The binder, a nanobody, covers a patch of a DUF3783 domain-containing protein from Lachnospiraceae made up of a short strand, a loop bearing a tryptophan, and a glutamate-rich helix. All structures and binding effects described here are computed, and only experiments could confirm them.

Target sequence: MKQNGAVYFYNLNSERGRKIRMLCLTLGLKIRVVDRAQYTEAIGAIAGVPGYSLSGETYKGEGFEDEMLILKGFTGGMLDSFLHGFRKMKIQPVALKAVLTEANCGWNSLELHDELVKEHESMHSQTPSEVTDNKETE

Starting binder sequence: QLQLVESGGGLVQAGGSLRLSCTASGSSRYMGWFRQGPGKEREFVAYILLSSGRTYYADSVKGRFTISRDNAKNTLYLQMNSLKSEDTAVYYCAAQTSLATGIYVWGKGTRVTVSS

Each mutant is built on and compared with the baseline, the best design so far. Replacements are always in the binder.

In Arg29Pro + Ser98Thr + Tyr104Asp, the original arginine rests against target Lys118 and Glu119, while the serine and tyrosine hydrogen-bond to target Glu119 and Thr101, respectively. This mutant is predicted to bind more weakly. Asp104 keeps a bond to target Thr101, but Pro29 and Thr98 largely release the helix, a plausible cause.

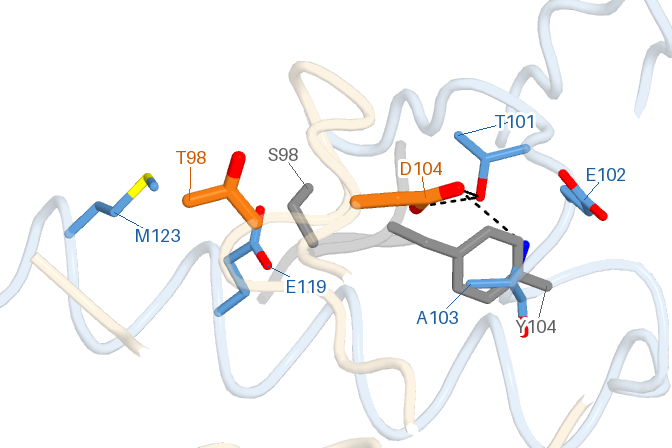
Tyr104Asp and Ser98Thr near target Thr101 and Glu119, with old side chains overlaid in gray, new ones in orange and target residues in blue. Here and below, any dashes link polar atoms that lie close in one sampled model; the text goes by what most predictions agree on, which may be fewer bonds.

Arg29Asp + Tyr56Arg alters the same arginine and a tyrosine that lies on target Gly106 and Trp107 and bonds to Glu111. Predicted binding is essentially unchanged, so the baseline stands. Asp29 finds no steady partner, but Arg56 hydrogen-bonds to target Tyr52 and the Glu102 backbone, perhaps offsetting the losses.

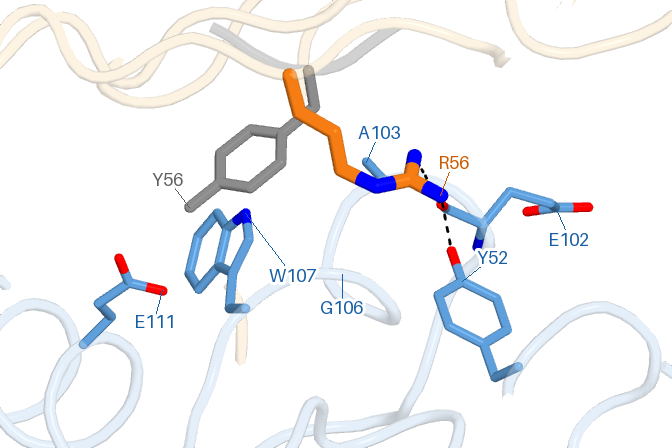
Tyr56Arg among target Tyr52, Glu102, Gly106 and Trp107.

Ser51Gly removes a hydroxyl that bonds to target Glu115. The replacement is predicted to stabilize the complex and enters the baseline. Gly51 makes no lasting contact, so the contacts do not explain the gain.

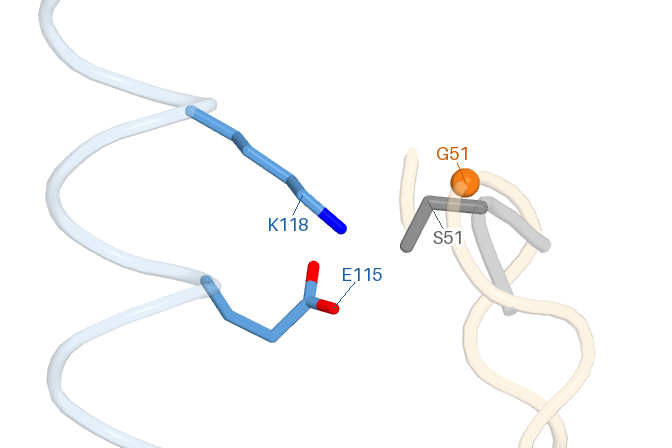
Ser51Gly beside target Glu115 and Lys118.

Arg29His + Tyr104Asn replaces the arginine on target Lys118 and Glu119 and the tyrosine on target Thr101 and Ala103. Much weaker binding is predicted. His29 only grazes target Ser122 and Asn104 holds nothing steadily, suggesting that the shorter side chains fail to reach their partners.

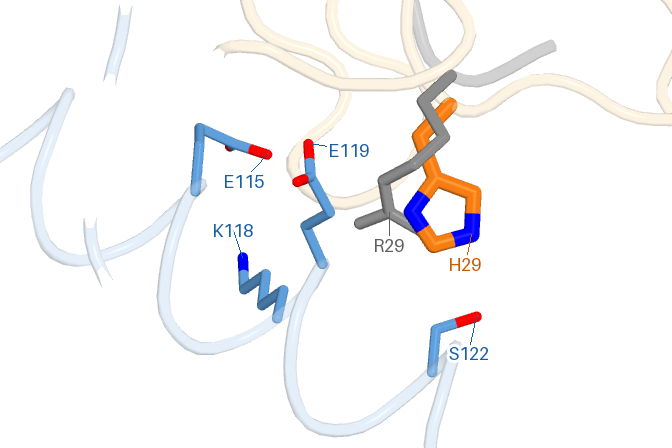
Arg29His near target Lys118, Glu119 and Ser122.

Tyr56His + Ser98Arg + Leu99Tyr changes the tyrosine on target Gly106, Trp107 and Glu111, the serine bonded to target Glu119, and a leucine nestled among target Ala98, Trp107 and Leu116. The combination is predicted to destabilize the complex greatly. No reliable binding geometry emerges, so crowding by the larger residues at 98 and 99 is only a conjecture.

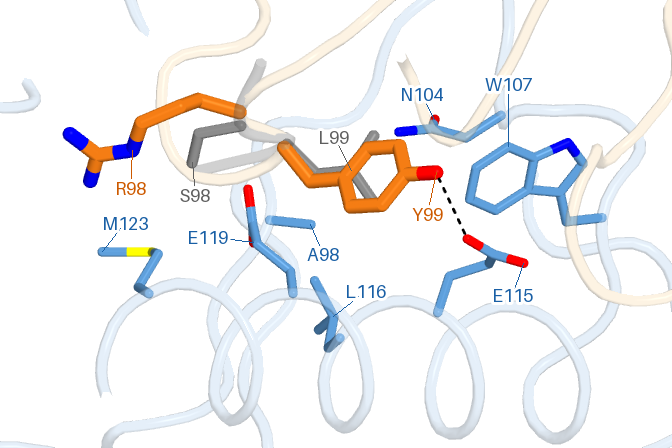
Leu99Tyr and Ser98Arg with target Ala98, Trp107, Leu116 and Glu119.

Three tyrosines that surround target Trp107 are exchanged in Tyr30His + Tyr47Ser + Tyr56Leu; the first also bonds to target Glu119 and the third to Glu111. The mutant is predicted to bind far more weakly. His30 shifts to target Ala103 and Asn104, Ser47 makes only glancing contact, and Leu56 retains some packing without the bond. Losing both aromatic surface and hydroxyls probably accounts for this.

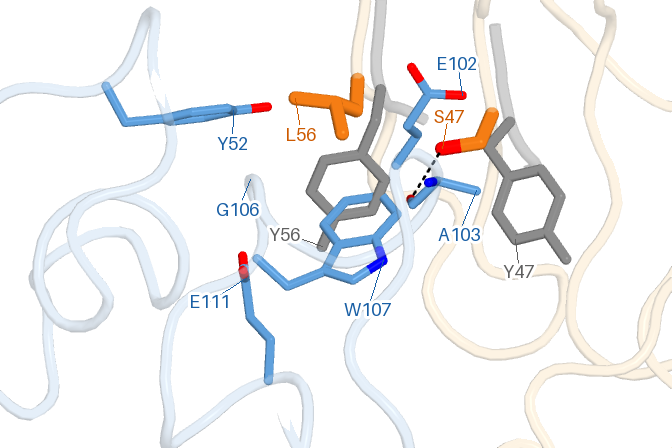
Tyr56Leu and Tyr47Ser around target Ala103, Trp107 and Glu111.

Tyr30Trp + Tyr47Arg + Tyr56Trp puts long or bulky side chains at the same three sites around target Trp107. A large destabilization is predicted, and the binder cannot be placed with confidence. These residues may fit poorly in spaces that accommodate tyrosine.

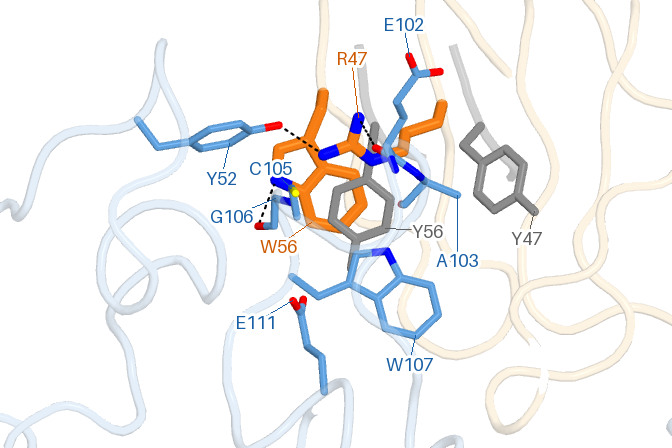
Tyr47Arg and Tyr56Trp around target Ala103, Trp107 and Glu111.

With Tyr30Leu + Tyr56Phe, two neighbors of target Trp107 give up the hydroxyls that bond to target Glu119 and Glu111. Binding is predicted to be much weaker, with no dependable pose. Hydrophobicity alone seems insufficient, although loss of the ring at 30 cannot be separated from loss of the bonds.

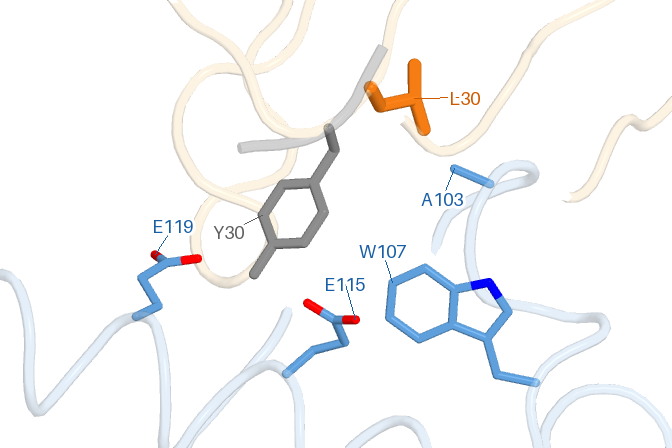
Tyr30Leu beside target Trp107, Glu115 and Glu119.

Leu49Ile + Gly51Ser alters a leucine lying on target Trp107 and Glu115 and a glycine with no steady partner. The pair is predicted to bind more tightly and is carried forward. Ile49 keeps the same neighbors, while Ser51 bonds to both Glu115 and Lys118 of the target. Since glycine outranks serine alongside Leu49, the benefit probably comes from isoleucine or from the pairing.

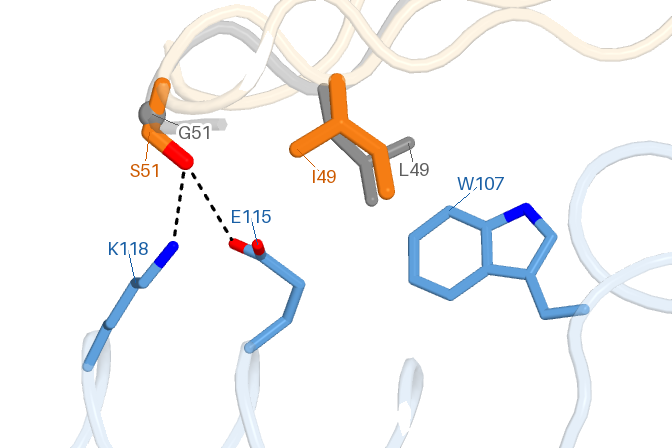
Leu49Ile and Gly51Ser with target Trp107, Glu115 and Lys118.

Arg54Tyr replaces an arginine that forms a salt bridge with target Glu111. On its own, it is predicted to destabilize the complex. Tyr54 makes no steady contact and binder Ser51 loses its bonds, so a neutral ring appears a poor substitute for positive charge beside this acidic helix.

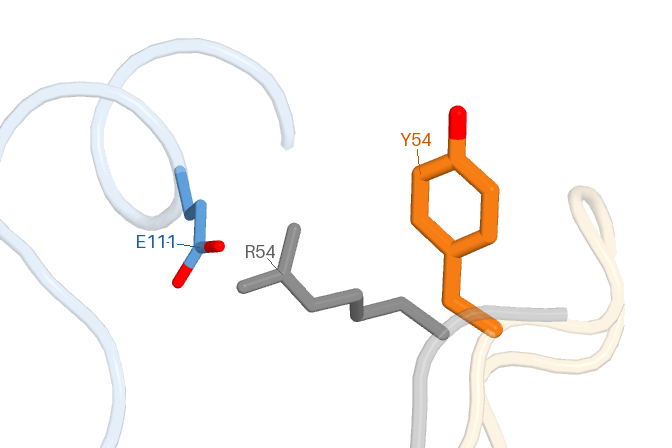
Arg54Tyr next to target Glu111.

In Gln96Glu + Tyr104Phe, the glutamine has no regular partner, whereas the tyrosine lies on target Thr101 and Ala103 and bonds to the former. The prediction is weaker binding. Phe104 preserves the packing without the bond, Glu96 merely brushes target Thr101, and binder Ser51 loses its bonds. Added negative charge near an acidic surface may contribute.

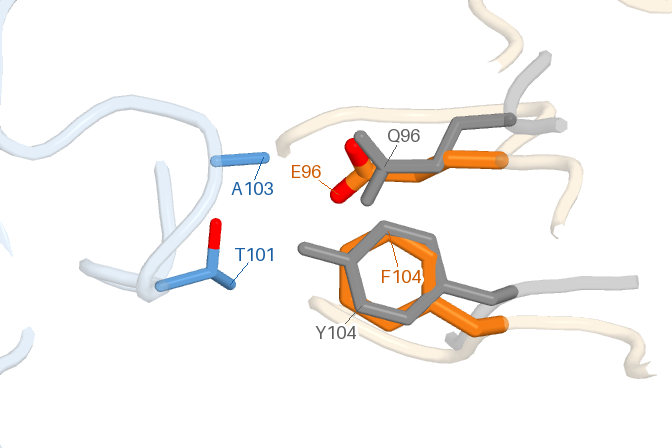
Tyr104Phe and Gln96Glu near target Thr101 and Ala103.

Ser51Trp + Leu99Trp + Gly102Ile enlarges the serine bonded to target Glu115 and Lys118, the leucine among target Ala98, Trp107 and Leu116, and a glycine skimming target Val99 and Thr101. This is predicted to destabilize the complex severely. All three new side chains find packing partners, yet binder Tyr30 and Tyr47 come away from target Trp107. The added bulk may pry the central contacts apart.

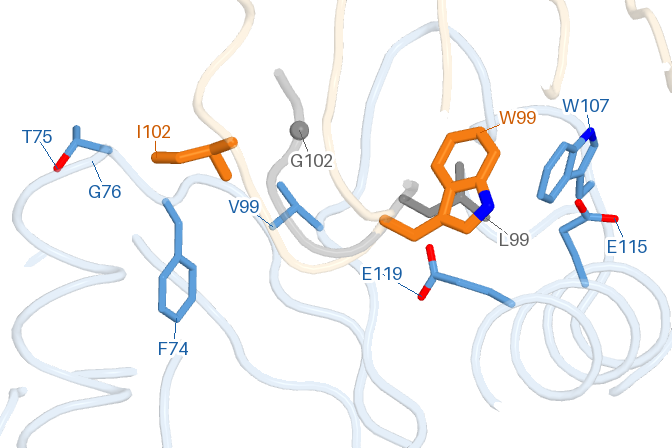
Leu99Trp and Gly102Ile with target Phe74, Val99, Trp107 and Glu119.

Ile49Gly + Thr101Asp + Tyr104Phe changes the isoleucine on target Trp107 and Glu115, a threonine just reaching target Leu79 and Val99, and the tyrosine on target Thr101 and Ala103. Predicted to bind more tightly, this mutant becomes the baseline. Gly49 and Asp101 make only marginal contact, and Phe104 keeps the ring packing. Binder Ser52 takes over from Ser51 in bonding to target Glu115, and binder Tyr30 gains a bond to that glutamate's backbone, although the salt bridge to target Glu111 is lost. Room freed at 49 may let the binder settle against the helix, but no replacement is tested alone.

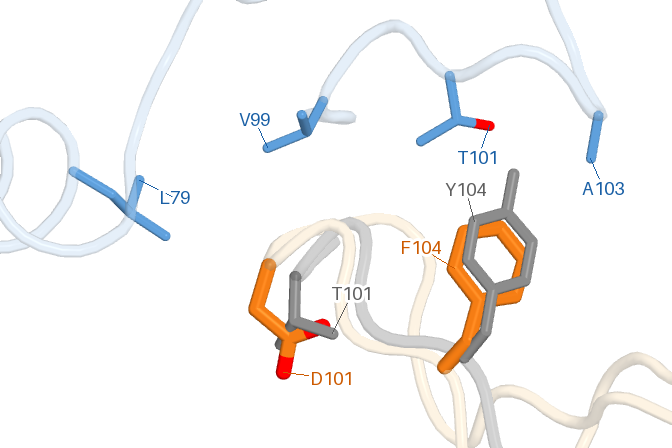
Tyr104Phe and Thr101Asp near target Leu79, Val99, Thr101 and Ala103.

Tyr30Lys + Ser98His + Phe104Trp replaces both side chains that bond to target Glu119, along with the ring on target Thr101 and Ala103. The mutant is predicted to bind far more weakly and adopts no trustworthy pose. Disrupted bonding to that glutamate is one possible reason.

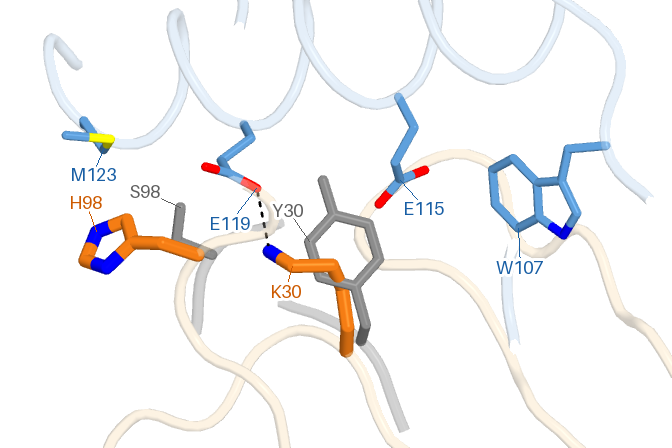
Tyr30Lys and Ser98His with target Trp107, Glu115 and Glu119.

Ser52His exchanges the serine that now bonds to target Glu115 and leans on Lys118. The complex is predicted to be destabilized. His52 still meets the lysine but loses the bond, and binder Tyr30 loses packing on the helix, suggesting that a small hydrogen-bonding residue fits better here.

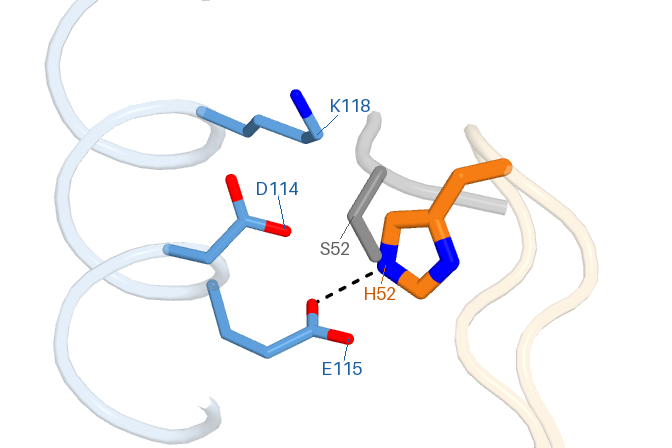
Ser52His beside target Asp114, Glu115 and Lys118.

Tyr47Met + Ser98Gly + Leu99Val trims the tyrosine and leucine that flank target Trp107 and the serine bonded to target Glu119. A large loss of stability is predicted. Neither Met47 nor the new valine packs against the tryptophan, and positions 98 and 99 both lose their bonds to the glutamate. The surviving backbone bond to target Val99 apparently cannot compensate.

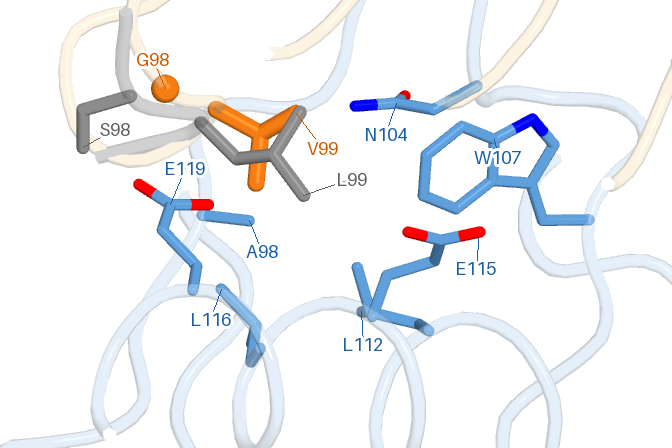
Leu99Val and Ser98Gly with target Ala98, Trp107, Leu116 and Glu119.

The best design in the series differs from the start by Leu49Gly + Thr101Asp + Tyr104Phe and is predicted to bind much more tightly, with a confidently modelled interface.

Final binder sequence: QLQLVESGGGLVQAGGSLRLSCTASGSSRYMGWFRQGPGKEREFVAYIGLSSGRTYYADSVKGRFTISRDNAKNTLYLQMNSLKSEDTAVYYCAAQTSLADGIFVWGKGTRVTVSS

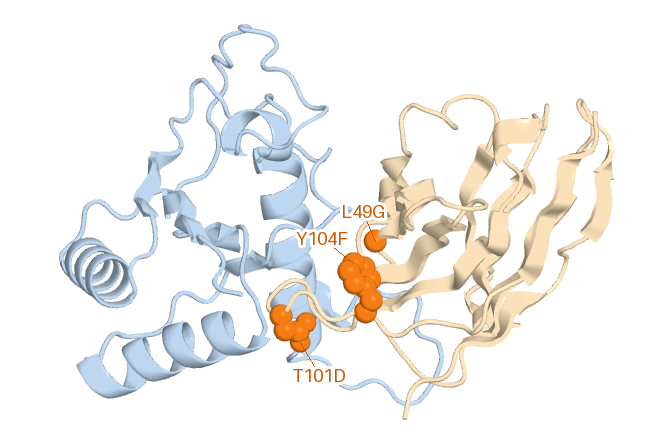
The final complex, with the target in pale blue, the binder in pale orange and side chains that differ from the start as orange spheres.

The predictions favor a binder that encloses target Trp107 while supplying hydrogen bonds to the acidic helix. Binder Tyr30, Tyr47, Tyr56 and Leu99 form the enclosure, with the leucine also bonding backbone to backbone with the target strand, and Tyr30 and Ser98 engage target Glu119. This evidence comes from combined replacements, and position 56 tolerates arginine in one of them. Around that core, the preferred designs have a small polar residue at 52, arginine at 54 near the target's carboxylates, and an aromatic ring at 104, while position 49 can do without a side chain. The changes to avoid are those that crowd or shrink positions 98 and 99, replace several tyrosines together, or gain peripheral contacts at the expense of those on the target's tryptophan.